# Designing a minibinder against a Fusarium RNase III domain-containing protein

An arginine on one of the target's strands marked this site, meeting both acidic and hydrophobic side chains of the starting 89-residue minibinder. The target was an RNase III domain-containing protein from Fusarium, possibly a single domain of it. All structures and outcomes here were computed predictions, and real binding may differ.

Target sequence: MDFSSGFGPKVSQCEAIIGYCFNSKVLCAEALNAAADSKSVYILDGILQRMPKNDRLAVYGDSAAAFYLCSIWVQRGLDKHCWTMLRHDLISNENLARVGMEYGLHACINVNGGTVQVTPGMVATAVEAILGAVERDGGHDTLARVMAHLGLTQHALLSLIGCELLT

Starting binder: MTKEQYEIIVEAIREGSRILLEEDIEEGAPEEEIERWEELLELAEDEEKREVMGEILNGYMFEDSEVALNLDDFKRDVAEMLEERKKNQ

In silico complex, binder last:
Amino acid sequence: MDFSSGFGPKVSQCEAIIGYCFNSKVLCAEALNAAADSKSVYILDGILQRMPKNDRLAVYGDSAAAFYLCSIWVQRGLDKHCWTMLRHDLISNENLARVGMEYGLHACINVNGGTVQVTPGMVATAVEAILGAVERDGGHDTLARVMAHLGLTQHALLSLIGCELLT
Amino acid sequence: MTKEQYEIIVEAIREGSRILLEEDIEEGAPEEEIERWEELLELAEDEEKREVMGEILNGYMFEDSEVALNLDDFKRDVAEMLEERKKNQ
């Protein structure tokens, strides 16, 4: 019998899409969890616990991604207007939802039971949570690599050509 | 997954469901949440249902002894397998 709706296949699919294998699979599962706290559980070290919804991890991920982009922005000596453009163009909810759907991450999201559709907001939140989980599991360098893999660092202002044009 | 791995995980589900049920009753949690733990506990305490749970858990496992479950999906999968067994009797 095929149980492809379980978290195991969803975690594996997410790892394949983002090009990173988590040390903590439960952390990845949390990032994919859009269902309420009481609807999902995990077992680790023989103990059953409630799985948190991904919204706190998404807050962490938004901050981590913004920090990484900001570090490049500072290093390149770009002005504040450029920062507003970078943050909006790369890590706005609109762009994160688009990226998540384009790469297929929306299919990895665990939702409440029934036929609830995955919304763009849920996709954006899940992408932020995935980035947060990546940073927590693998650190800043891993986050940078995953963001590049997802096209979240592809911007004219971040290229060498973009830098030269601004000077 | 080995039979020993199944038994460890199913026992974790049984004991964990019992604990979470007691906590939710004591805290006055919504009936829907209490019912979820009651259903999971019933699955883990019934010998035939435990066996079905064990067969399904491989689709929810990441590593040895690491499992994550969406309870609605898991309950549906167990119910479907129990119905399939009834048809084969």

Each candidate was made from the best design so far, the incumbent, and compared with it. Substitutions always refer to the binder.

## 1. Y6K, L40I, G59S and F62E

Binder Y6 and L40 had no lasting target contact, G59 grazed target residues G6 to P9, and F62 lay against target F7, G8, V11, K25, V26 and A29. The candidate underperformed badly in silico. E62 left that patch and S59 only brushed target F3. Putting a charge at a largely nonpolar surface was the likeliest cause, though it was not isolated.

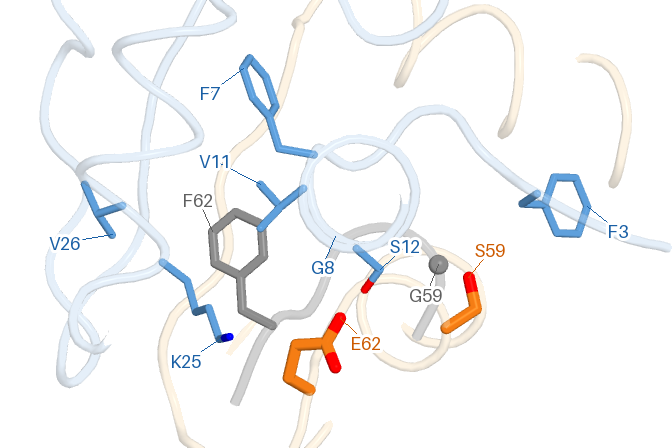
F62E and G59S near target F3, F7, V11 and V26, with old side chains gray, new ones orange and target residues blue. In every panel, a dashed line is a polar contact in that particular model; the text follows the consensus of the predictions, so the two can differ.

## 2. I56M and F62S

Binder I56, in helix 3, touched target F3, while F62 covered the patch around target F7. Predicted binding was reduced. M56 still reached F3, but S62 held no steady contact. Since serine is uncharged, losing the ring may have been costly in itself.

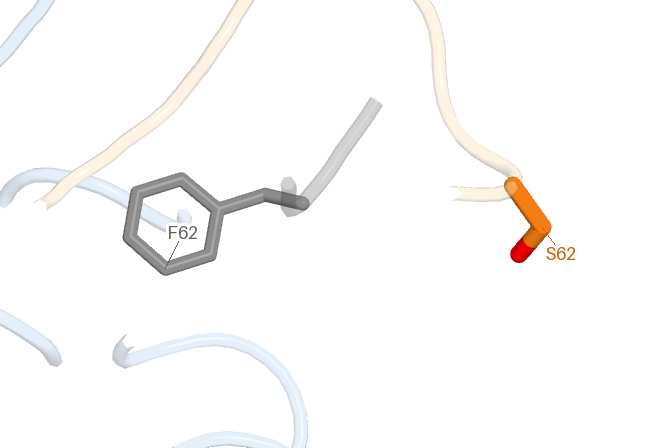
F62S, with the old binder laid onto the new pose.

## 3. A68R and L71Y

Binder A68, in the strand, touched target F7. L71, in helix 4, rested on target K39 and V41 and shared a backbone hydrogen bond with K39. The pair was predicted to impair binding severely, and no reliable pose emerged. Either larger side chain might have disturbed the pairing of binder and target backbones.

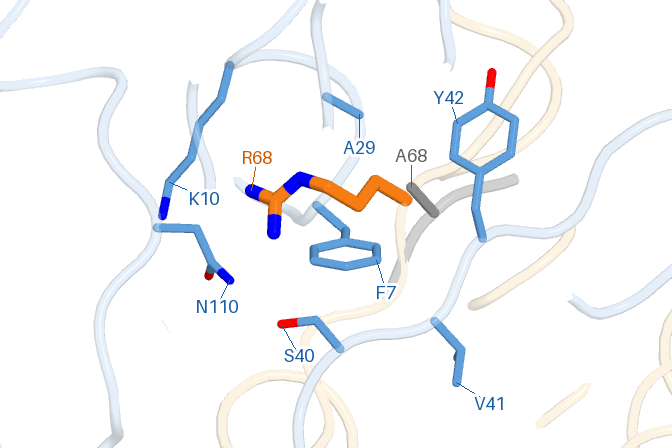
A68R among target F7, A29, V41, Y42 and N110.

## 4. E33F and E55R

Binder E33, in helix 2, touched target S38, and E55, in helix 3, skimmed target F3. This candidate was far inferior by the score. It could not be placed on the target with confidence, and the sparse original contacts did not explain so large a loss.

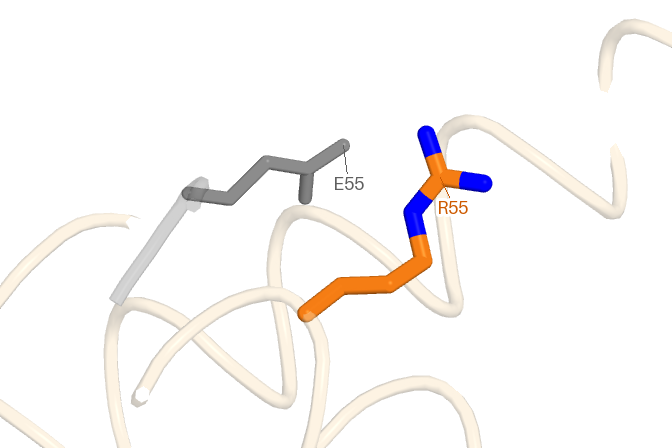
E55R, with the variant laid onto the earlier design's pose.

## 5. E33V and S65P

Binder E33 sat against target S38, and loop residue S65 hardly reached target I43. The substitutions were predicted to impair binding. Both new residues kept those contacts, though binder A12 lost target I43 and binder F62 lost target K25. Proline may have strained the loop, or valine may have suited the helix poorly.

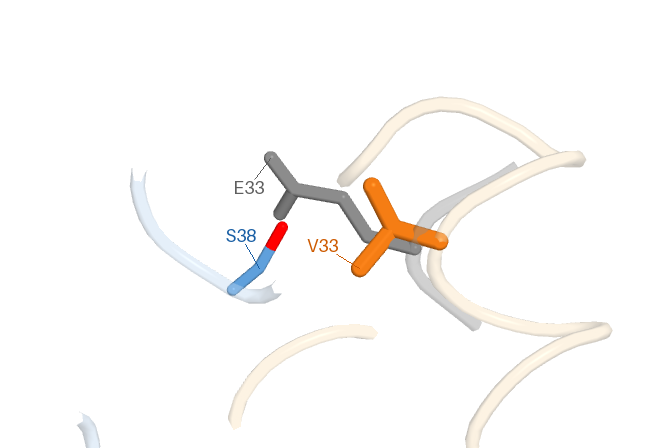
E33V beside target S38.

## 6. L20F and A68F

Binder L20, in helix 1, lay on target L48 and R50, while A68 touched only target F7. The candidate outperformed the starting design in silico and became the incumbent.

F20 added target Q49, and F68 spread across target F7, V11, K25, V26, A29, Y42 and M51. A ring projecting from the strand probably filled a hydrophobic hollow that alanine's methyl group could not, although F20 may have shared the credit.

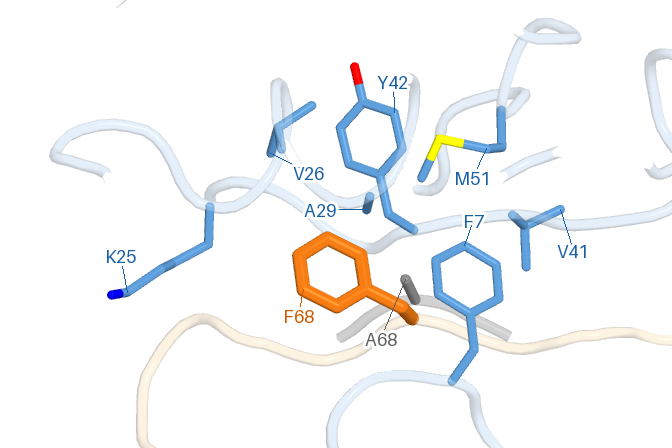
A68F among target F7, K25, V26, A29, Y42 and M51.

## 7. L69I

Binder L69 met target V41 through both its side chain and a backbone hydrogen bond. Predicted binding was improved, and the substitution was carried forward. I69 kept both interactions and also reached target I43. Beta-branched residues favor strands, so isoleucine plausibly steadied the pairing while covering more nonpolar surface.

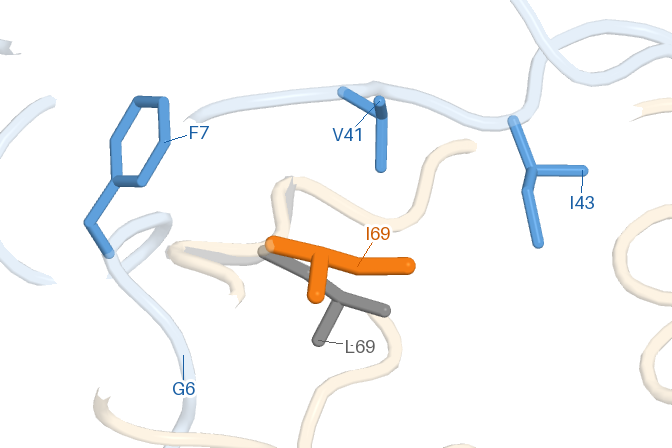
L69I near target F7, V41 and I43.

## 8. F20N, Y60H, V67K and E80R

Binder F20 covered target L48 to R50, and Y60 lay along target S4 to G6, hydrogen bonding to S4. V67 paired with target I43, and E80 grazed target F3. Predicted binding was sharply reduced.

N20 retained only R50, which lost its salt bridge to binder E23. H60 shifted to target F3 and S5, K67 stayed on I43, and R80 reached target M1 and D2. Lost hydrophobic cover and a charge beside I43 were both plausible causes.

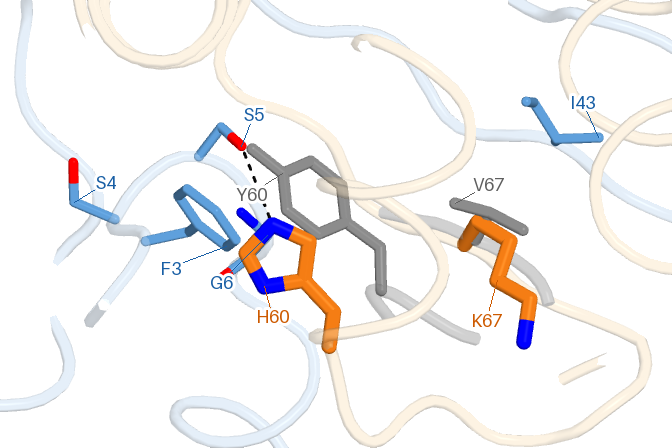
Y60H and V67K with target F3, S4, S5, G6 and I43.

## 9. N70H and D72E

Binder N70 hydrogen bonded to target N110 and the V111 backbone. D72 formed a salt bridge with target K39 and a hydrogen bond to the G113 backbone. The candidate was inferior by the score. H70 kept only the V111 bond, and E72 made no lasting contact despite its unchanged charge. This polar corner seemed to depend on side-chain length and geometry.

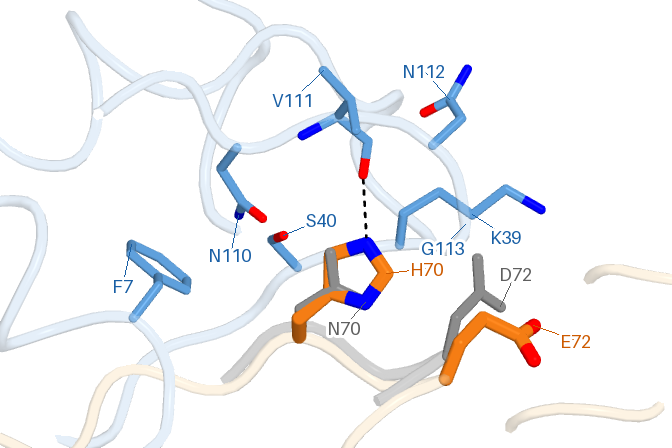
N70H and D72E near target K39, N110, V111 and G113.

## 10. E66F, F68A, I69M and M81K

Binder E66 touched target L44, F68 filled the hollow by target F7, I69 spanned target V41 and I43, and M81 met target F3. This combination underperformed in silico.

F66 reached target K25, V26 and Y42 as well as L44, but A68 kept only F7, M69 lost I43 and K81 left F3. The new loop ring apparently could not make up for the nonpolar contacts surrendered elsewhere.

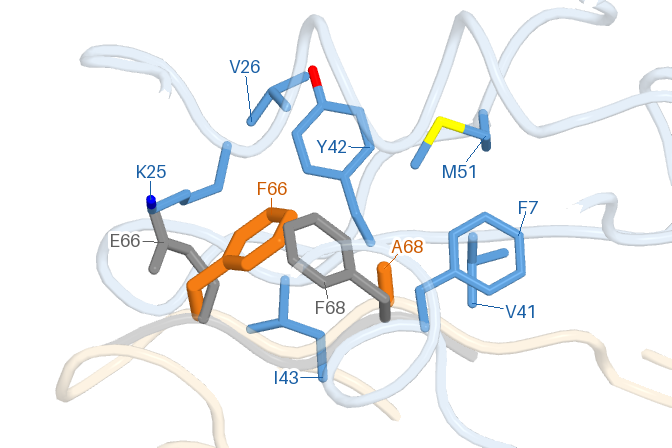
F68A and E66F with target F7, K25, V26, Y42 and M51.

## 11. I13L

Binder I13, in helix 1, rested on target I43. Predicted binding was essentially unchanged, and the incumbent stayed. L13 touched target L48 instead, which suggested an even trade between hydrophobic neighbors, despite some hydrogen bonding lost elsewhere.

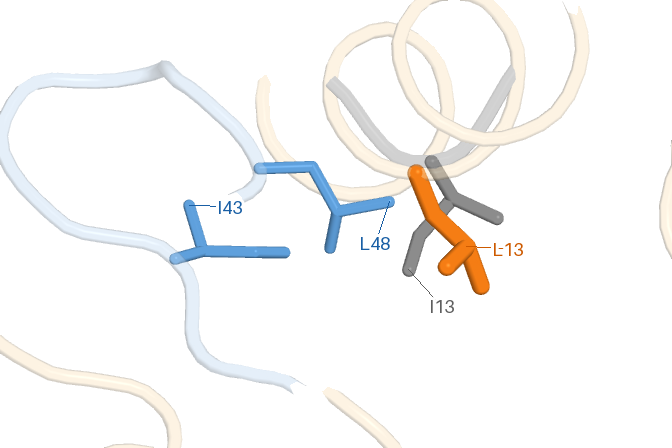
I13L with target I43 and L48.

## 12. R36E and L71I

Binder R36, in helix 2, sat against the like-charged target K39, and L71 touched target K39 and V41. The candidate was about level by the score and was not kept. E36 formed a salt bridge with K39, while I71 preserved leucine's contacts. The new charge pair may have added little because binder D72 already partnered that lysine.

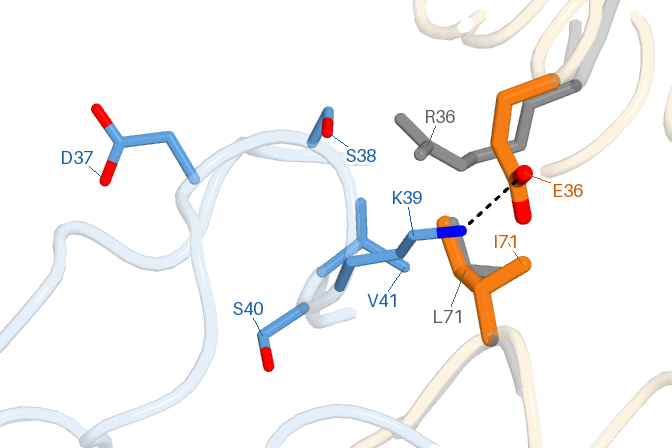
L71I and R36E near target S38, K39 and V41.

## 13. D77Y

Binder D77, in helix 4, touched target F3 and hydrogen bonded to the backbone and side chain of target S4. The substitution was predicted to impair binding. Y77 lay on target M1 and F3 without those bonds, and binder Y60 also lost S4. Added bulk seemed a poor exchange for a short polar anchor on this loop.

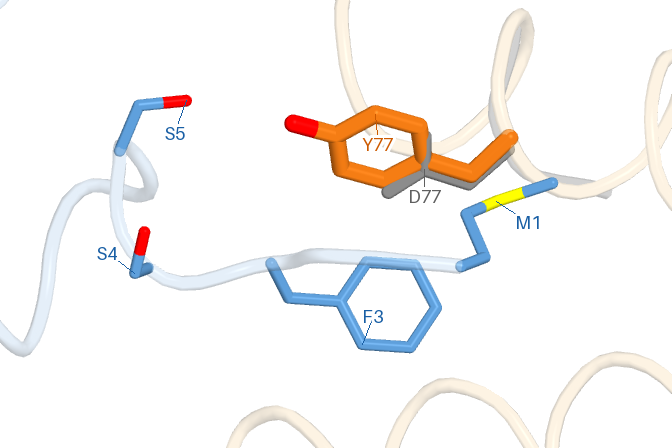
D77Y beside target M1, F3, S4 and S5.

## 14. V67A and D77V

Binder V67 paired with target I43, while D77 held target F3 and S4. Predicted binding was reduced. A67 kept its contacts, but V77 had no steady partner and binder Y60 lost target S4 and S5. That again suggested an anchoring role for aspartate, though the smaller A67 may have contributed.

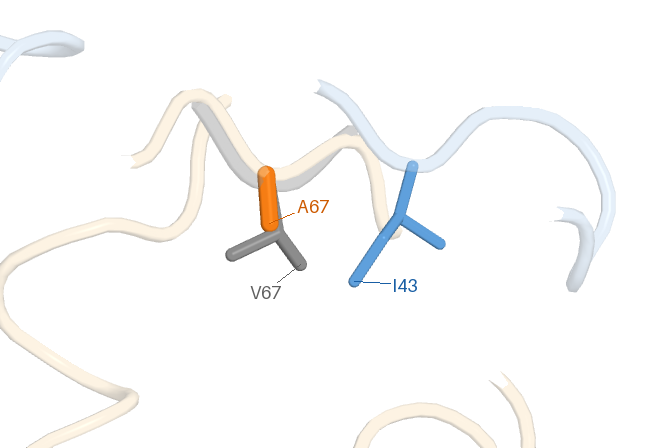
V67A beside target I43.

## 15. Y60G and I69L

Binder Y60 lined target S4 to G6, and I69 touched target V41 and I43. The candidate underperformed the incumbent in silico. G60 lost contact, while L69 kept V41 and gained target S5 and S40 but gave up I43. Undoing the favorable isoleucine probably hurt, and glycine may also have loosened the binder's loop.

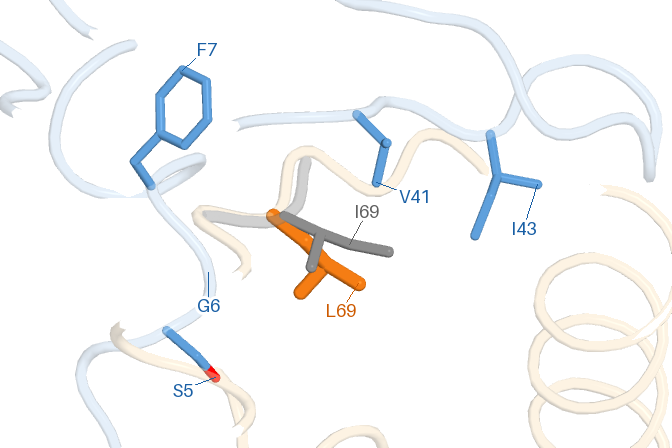
I69L near target S5, F7, V41 and I43.

## 16. K3R, N58A, E63V and E66N

Binder K3 and N58 had no stable target contact. In the binder's loop, E63 formed a salt bridge with target K25, and E66 touched target L44. The candidate was superior by the score and became the incumbent.

V63 lay against target G8 and K25, N66 only brushed the target, and R3 and A58 remained without partners. Binder D64 gained target K25, and F68 gained target G8. A less acidic loop may have settled better around the hollow, or alanine may have stabilized helix 3, but no substitution was isolated.

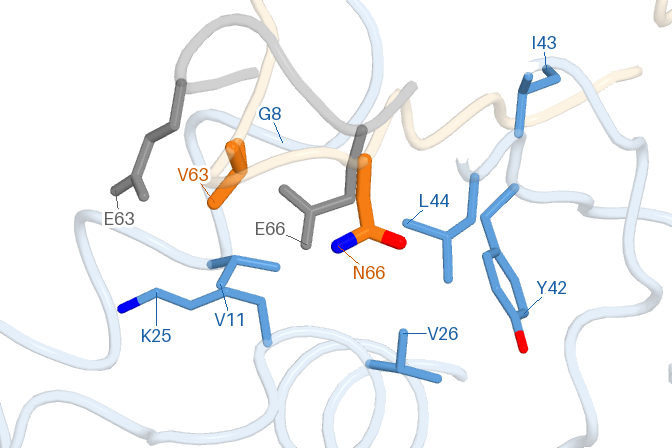
E66N and E63V near target G8, K25, V26, Y42 and L44.

## What this target wants from a binder

Candidate 16 was the best overall, with predicted binding far above that of the start. It carried K3R, L20F, N58A, E63V, E66N, A68F and L69I.

Final binder: MTREQYEIIVEAIREGSRIFLEEDIEEGAPEEEIERWEELLELAEDEEKREVMGEILAGYMFVDSNVFINLDDFKRDVAEMLEERKKNQ

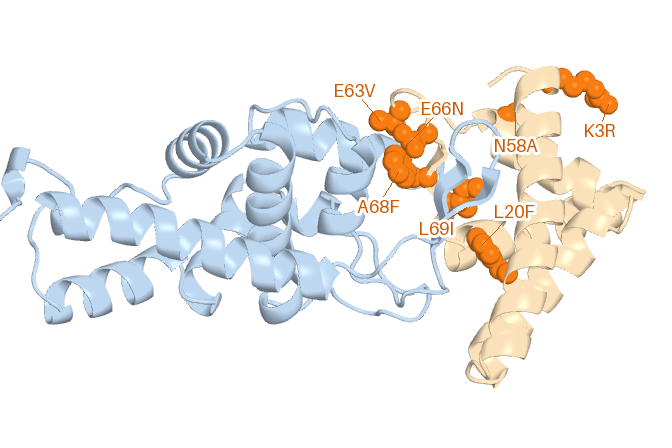
The final complex, with the target pale blue, the binder pale orange and side chains changed from the start as orange spheres.

The predictions favored backbone pairing of binder positions 67, 69 and 71 with target I43, V41 and K39. Isoleucine at 69 was the only gain traced to a single substitution. The better designs also had phenylalanine at 68, in the hollow around target F7, and at 20, over target L48 to R50, with binder E23 and D24 pairing with that arginine.

Around this core, the predictions favored short polar side chains on the binder: N70 for target N110, D72 for target K39 and G113, and D77 for target S4. Binder I56, Y60 and M81 supplied nonpolar or aromatic cover for the target's N-terminal loop.

They argued against enlarging those polar anchors or replacing hydrophobic contacts with charged or very small residues. Binder F62 appeared important early, although it had no steady contact in the final complex. Salt bridges alone were a poor guide, since a candidate that gained one stayed level and a candidate that lost one was predicted to improve binding.